Student: What is the target?

Tutor: A bacterial DNA-binding transcriptional regulator of the MarR family. The site combines a strand surface, its neighbouring loops and an adjoining helix.

Student: The target sequence is: MEAFFFGYQAFTAKPDEMLARRGLSRVHHRILFFIARYPGLSVKELLGYLGVSKQALSTPLRQLVEMRLVQSVTAEDDKRKRLLGFTAEGAKLEQALRREQARILQRVFAETGEQAVEGWLAVNRALSAGRLAGGEED

The starting nanobody, numbered sequentially rather than by an antibody scheme, is: EVQLVESGGGLVQAGGSLRLSCVASGIIISNNFMAWYRQPPGNERDWVATIVRSYTLYADSVKGRFTVSRDNAKNTLYLQMNSLEPEDTATYYCWDQTNNIWGQGTLVTVSS

Folding the sequences together gives this model.
């Protein structure tokens, strides 16, 4: 339990500093992560991945749109469907955050070796089974 | 390996039309979140239009004059530019957010 907690804390420390400089928090990072993973995802799909209420999402998502980091594209013939992606600036921010996390992982993977990486992947896949399908898989 | 290549830029008189192409190789762009940006001389890169699946969004300055479209069979993104104005003079770039790749740009010059 402690290893998971402290590993997570270390993994997120630098990205949290980078976001805080822009007045942004962890919830914004999670939004950016899923938009990067699934460009063009709907707001409904994003809610499913985050596992939060519509109310909990609406303010941080609106902030990202107002800051011109995220675009919300509405269909002409279906105003209820909103698809999400980055602006060029939003993509640049997410890429910078991801680079810092990749730097940490690259160092740790080099120190612990290939078998540890495979074990880490296997554990996380088992832990997230059934939840990882977040709106894509049935 | 993976590239976006813009073409179709050039010199055109005000009121004229141009069609820009962005040909993708090494990736499939159908359904991708893609955009056109432009950079006027001496200025920052400005957003022009976005397409994702069949959905489009336009900057106010180009609404009604520009149309973004995609030909999946040719793996090509287009920007149809009508009623061109001197203010449209810029280098035009296509961008694929899904793969985070930019093209090299194509210059459009609109003379009065």

How do they meet?

Tutor: All structures and binding effects here are computed, not measured. The binder's F33 in CDR1 and V52 and L57 in CDR2 cover the target's strands around V73. In CDR3, W95 rests against target F86, T87, A88 and A91, while Q97 hydrogen-bonds to the F86 backbone.

Student: What do I28→T, L57→K and N99→T do to the binder?

Tutor: Predicted affinity falls sharply, and no reliable pose emerges. Only L57 has a steady contact to lose, with target V73. A charge may suit that nonpolar spot poorly, but three simultaneous swaps leave the cause open.

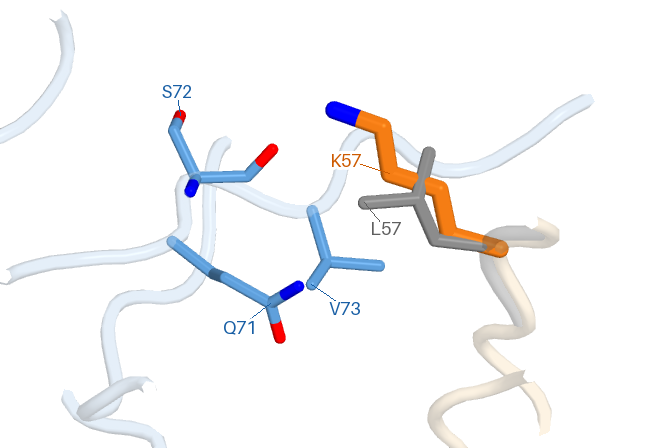
L57→K overlaid on the earlier pose near target Q71, S72 and V73, with the old side chain gray, the new orange and target residues blue. These views use one predicted model apiece and draw its polar contacts as dashes; the description keeps to bonds found in a majority of the models.

Student: And T98→L, in CDR3?

Tutor: The modelled interaction gets stronger, making this the running best. Both side chains lie against target P39, and the binder's Q97 gains a hydrogen bond to the target's I35 backbone. The benefit may therefore come from how the loop settles.

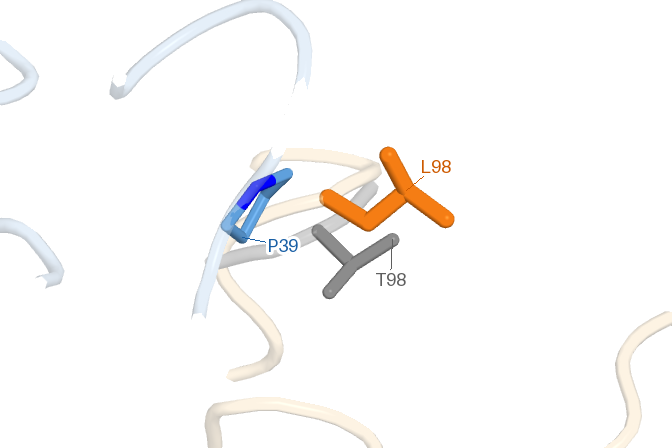
T98→L beside target P39.

Student: What about F33→L?

Tutor: This variant is expected to be a much weaker binder, and its placement is uncertain. The phenylalanine covers target P39, L84 and G85. Glycine leaves the strand exposed, and a flat ring probably fits there better than branched leucine.

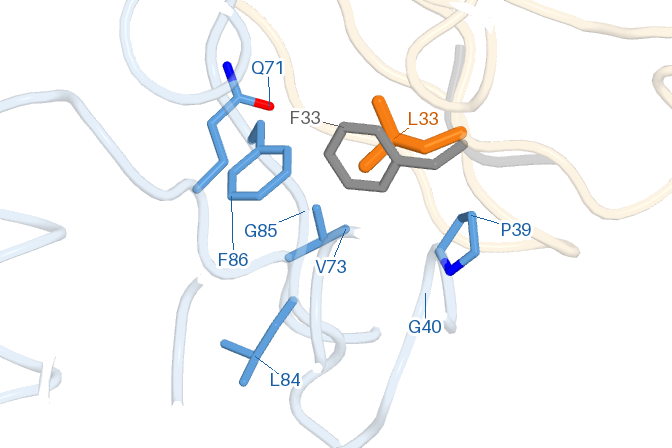
F33→L among target P39, L84, G85 and neighbours.

Student: And F33→W?

Tutor: Predicted affinity decreases greatly. The larger ring trades target P39 for G40, Q71 and L83, but the pose shifts, pulling the framework's Y37 off target A88 and W47 off target Q71. Those losses may outweigh the wider coverage.

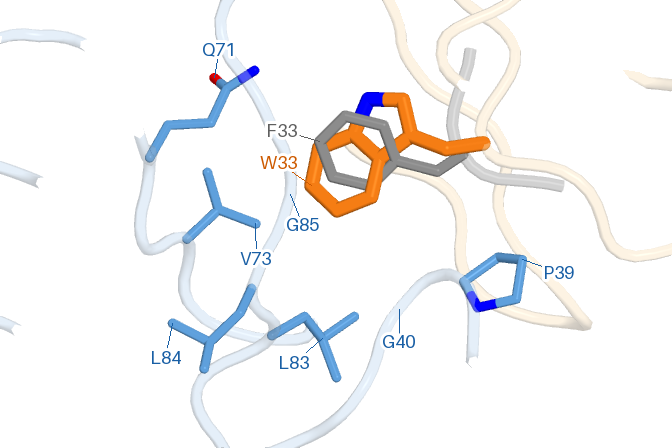
F33→W near target G40, Q71, L83, L84 and G85.

Student: Suppose F33→W comes with Y55→E and N99→S?

Tutor: Predicted affinity rises, and all three enter the running best. W33 now spans the target's strands, including V73, and hydrogen-bonds to the F86 backbone. In CDR2, E55 gives up tyrosine's packing on target K81 and L83 but bonds to the E76 backbone, despite the like charge of D77 nearby. Position 99 has no steady contact either way. Tryptophan apparently needs one or both companion swaps.

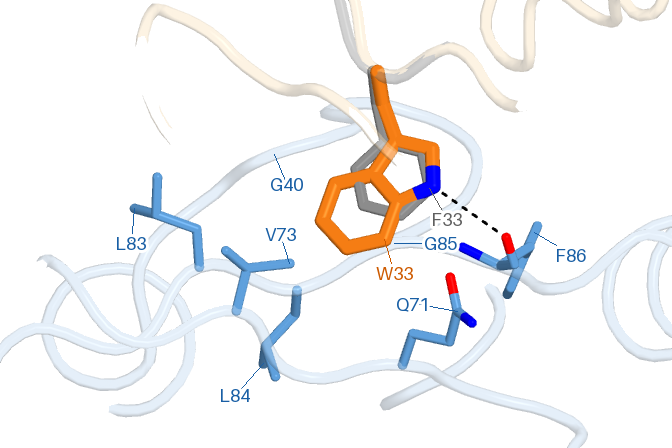
F33→W near target G40, V73, L84, G85 and F86.

Student: What follows from W33→F, L57→R and L98→Q?

Tutor: The modelled interaction gets far weaker, with no dependable pose. The variant gives up tryptophan's hydrogen bond and puts polar groups where leucines meet target V73 and P39. Any of these could contribute.

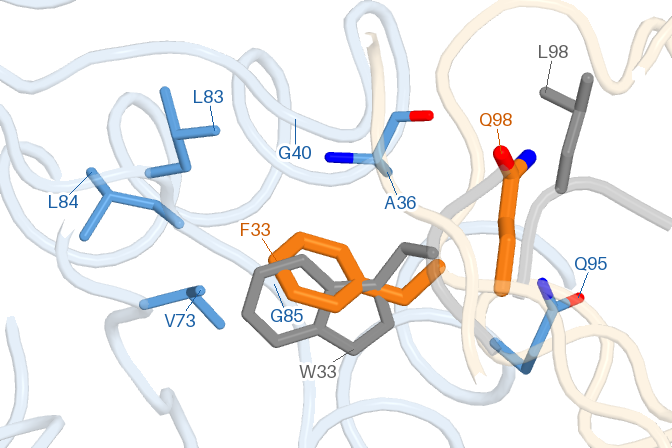
W33→F and L98→Q with target A36, G40, V73, G85 and Q95.

Student: How does L57→T fare alone?

Tutor: Predicted affinity falls steeply. Threonine still touches target V73, so the local contact explains little. The pose moves, however, costing W33 its bond to target F86 and Y37 its hold on target A88. Position 57 seems to influence how the whole binder sits.

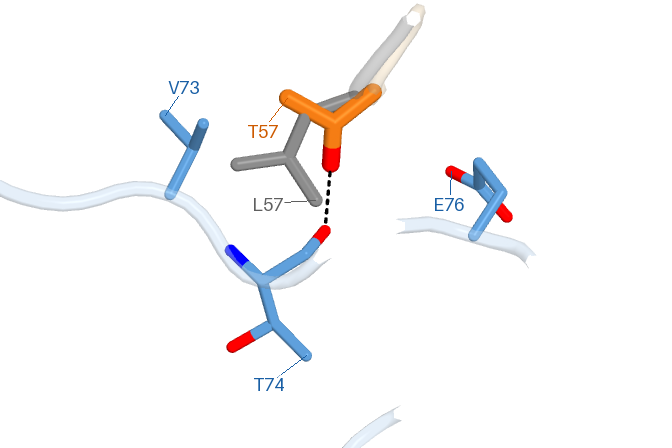
L57→T near target V73, T74 and E76, with the old binder overlaid on the new pose.

Student: And L98→S?

Tutor: Predicted affinity is about the same, so leucine stays. Serine only grazes target P39, which suggests that close packing there is dispensable.

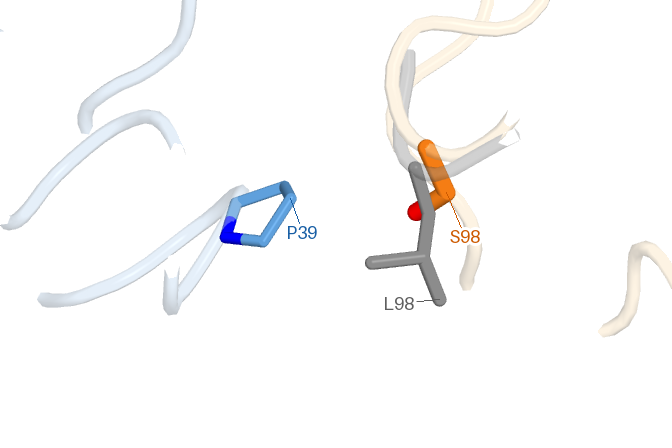
L98→S beside target P39.

Student: What about E55→M, W95→L and Q97→Y?

Tutor: A far weaker binder is expected, with no clear docking. Methionine cannot replace glutamate's bond to target E76, leucine offers the helix less surface than tryptophan, and tyrosine removes the amide that suits the target's I35 and F86 backbone. Their separate costs are unknown.

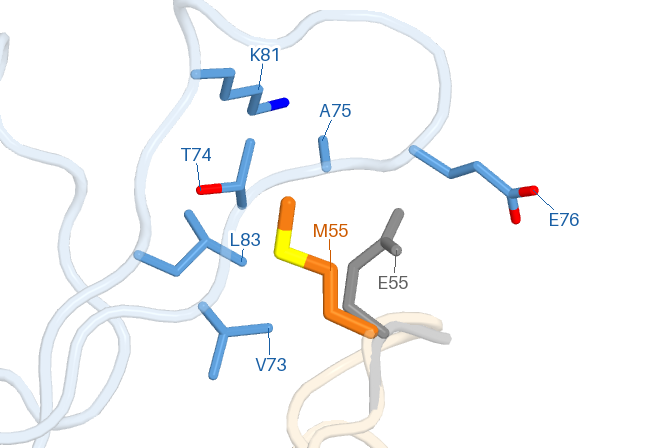
E55→M overlaid on the earlier pose near target A75, E76, K81 and L83.

Student: What does T56→A do in CDR2?

Tutor: The modelled interaction is essentially unchanged, and threonine is kept. Either residue merely brushes target V73, so little is at stake.

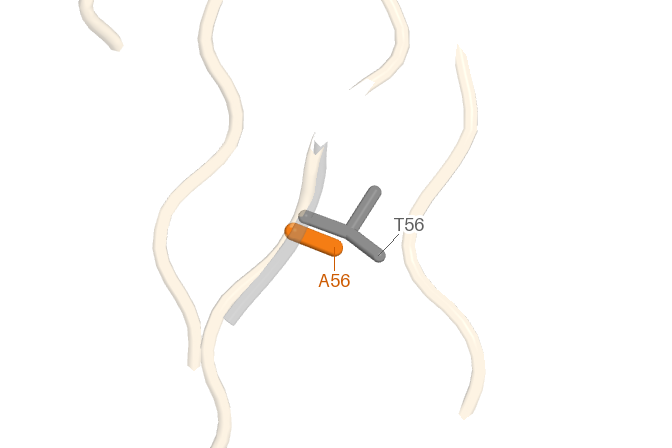
T56→A, with no target residue close enough to draw.

Student: And L57→A, Q97→R and L98→I together?

Tutor: Predicted affinity decreases sharply, and the pose cannot be trusted. The swaps alter the packing against target V73 and P39 and replace Q97, which bonds to the target's I35 and F86 backbone. Long, charged arginine may fit that space poorly, though no variant tests it alone.

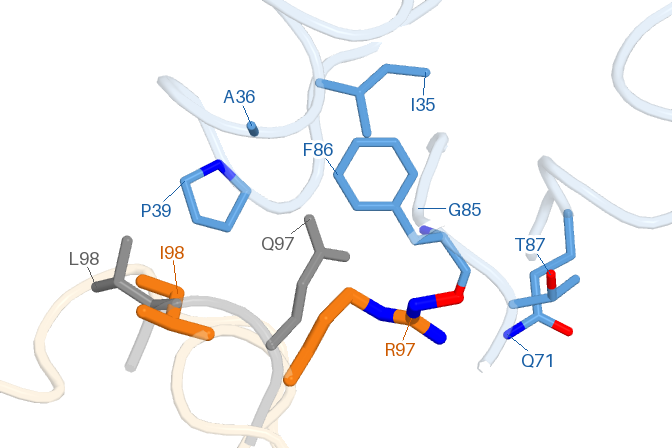
Q97→R and L98→I near target I35, P39, G85 and F86.

Student: How about W33→L, V52→H and W95→E?

Tutor: The modelled interaction gets much weaker, without a credible pose. Both interface tryptophans go, a charge arrives where W95 meets target A88 and A91, and a polar ring replaces valine against target V73 and L83. Lost nonpolar packing is a plausible cause.

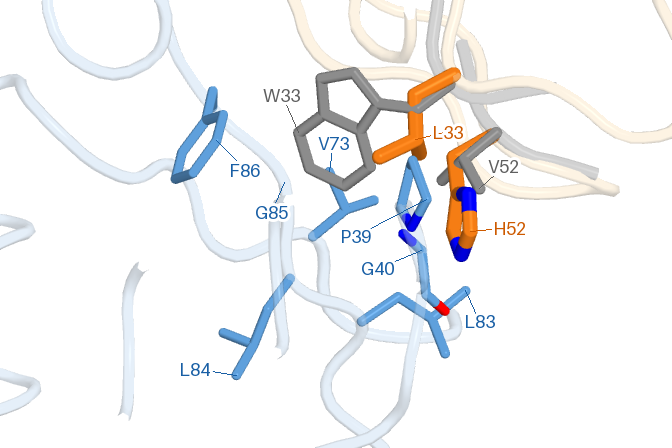
W33→L and V52→H overlaid on the earlier pose near target V73, L83, L84 and G85.

Student: And L98→N?

Tutor: Predicted affinity holds about level, leaving the running best in place. Asparagine lies against target P39 as leucine does, another sign that this position needs no greasy side chain.

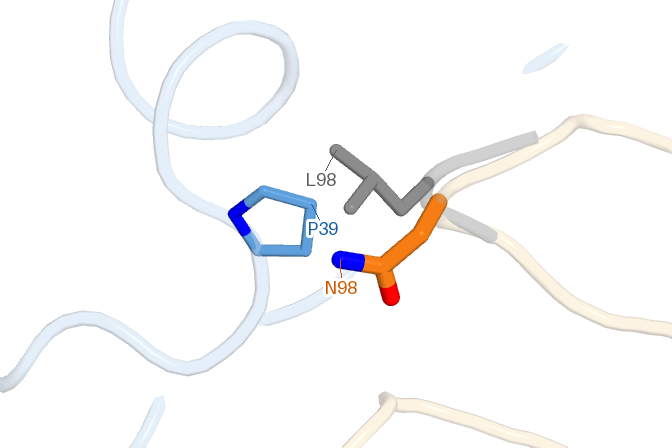
L98→N beside target P39.

Student: What about T56→V?

Tutor: The variant is expected to bind about as well, and is not carried forward. Valine loses only a faint touch on target V73.

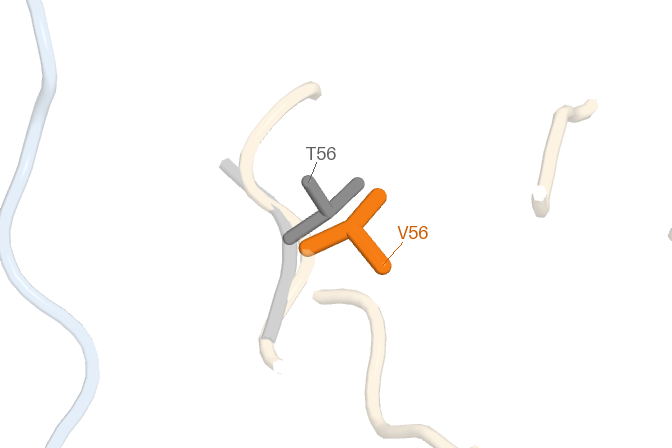
T56→V, with no target residue within drawing range.

Student: What happens with I28→T, L57→A and L98→A?

Tutor: Predicted affinity increases, and this becomes the running best in a shifted pose. A57 still meets target V73, A98 leaves target P39 and bonds through its backbone to target Q95, and position 28 remains without steady contact. The framework's E44 gains a salt bridge with target R68, W47 reaches target V73, and V52 meets target P39. In exchange, W33 and Y37 lose their bonds to the target's F86 and A88 backbone. Smaller side chains may permit this seating, but no single swap can take the credit.

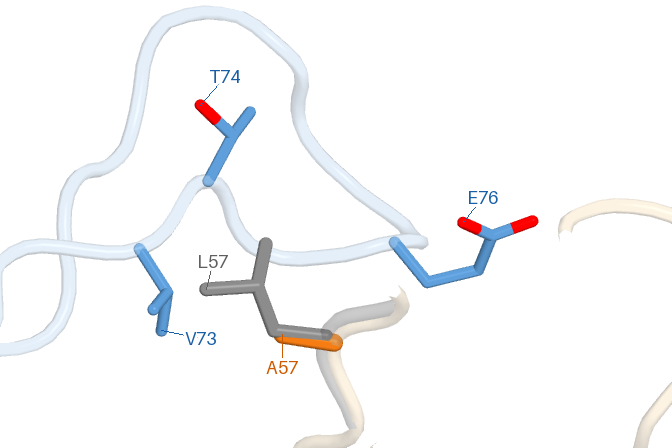
L57→A near target V73, T74 and E76, with the old binder overlaid on the new pose.

Student: And T56→H?

Tutor: Predicted affinity barely moves, so T56 remains. In this pose, position 56 bonds backbone to backbone with target E76. Histidine preserves that and adds packing on E76, to no evident benefit.

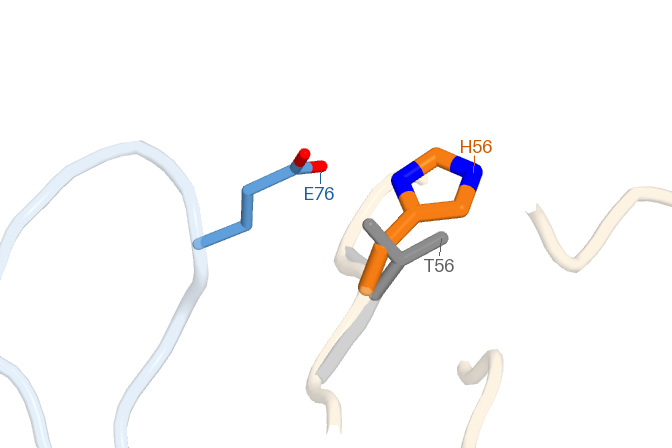
T56→H beside target E76.

Student: What do V52→T, T56→G and N100→D do?

Tutor: Predicted affinity falls a long way. Position 52 moves from target P39 and G40 to V73, and flexible G56 loses the bond to target E76. In CDR3, D100 bonds to target Q95 where asparagine holds the A88 backbone and packs on A91. The pose shifts, restoring the older W33 and Y37 bonds but losing those from E44 to target R68 and R53 to target P39, apparently a poor trade.

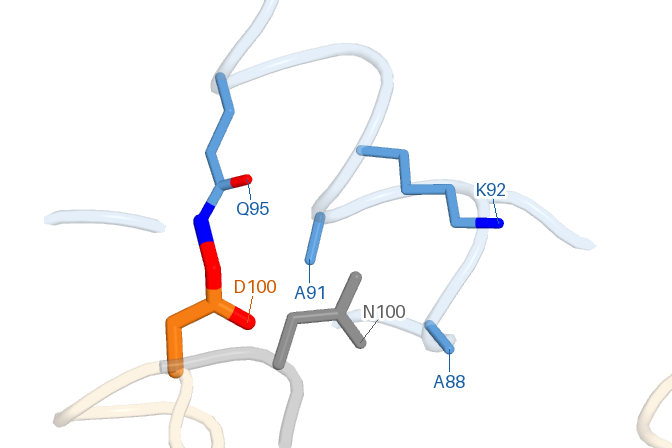
N100→D near target A88, A91, K92 and Q95.

Student: And R53→H, W95→Y and S99→K?

Tutor: The modelled interaction gets weaker. In CDR2, H53 bonds to the target's P39 backbone but misses G40, which arginine also reaches. Y95 retains only target A88 from tryptophan's broad patch. Both K99 and A98 lack the earlier backbone bonds to target Q95, and the E44 salt bridge goes too. The decline may reflect several of these losses.

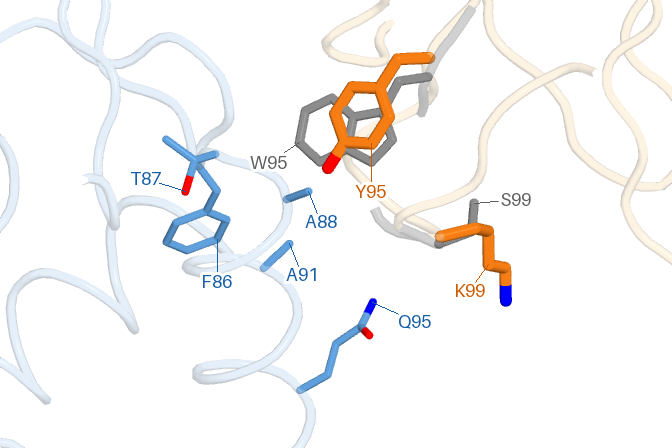
W95→Y and S99→K near target F86, T87, A88, A91 and Q95.

Student: Which design is best overall?

Tutor: The one carrying I28→T, F33→W, Y55→E, L57→A, T98→A and N99→S relative to the start. It has a confident pose and is expected to be a much stronger binder: EVQLVESGGGLVQAGGSLRLSCVASGITISNNWMAWYRQPPGNERDWVATIVRSETAYADSVKGRFTVSRDNAKNTLYLQMNSLEPEDTATYYCWDQASNIWGQGTLVTVSS

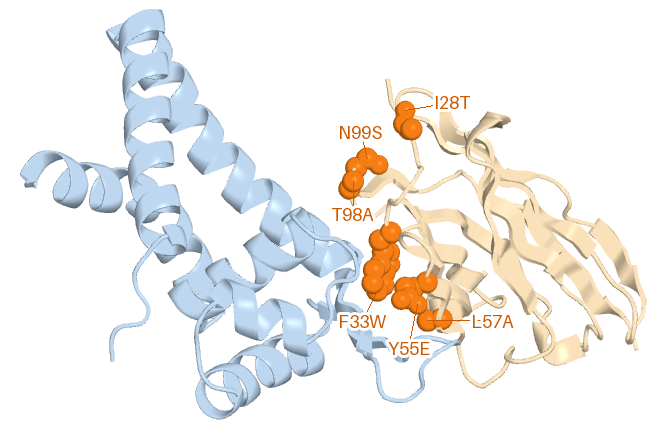
The final complex, with the target pale blue, the binder pale orange and side chains that differ from the start as orange spheres.

Student: So what does this target want from a binder?

Tutor: The predictions favor two large aromatic residues: W33 over the target's strands around G85, given its companion swaps, and W95 against target F86, T87, A88 and A91. Nonpolar V52 covers target P39 and G40, while W47 and A57 meet target V73.

Around these, the favored design hydrogen-bonds to the target's backbone, with R53 reaching P39 and G40, Q97 reaching F86 and N100 reaching A88. Its E44 and E55 form salt bridges with target R68 and K81. Positions 56 and 98 tolerate varied side chains and end up bonding through their own backbones.

The predictions argue against leucine at 33 and threonine at 57. Variants that put a positive charge at 57 or replace W95 or Q97 also do poorly, though those swaps come only in groups. Above all, a swap needs judging in context, since the same residue can appear in both a weaker and a stronger predicted binder.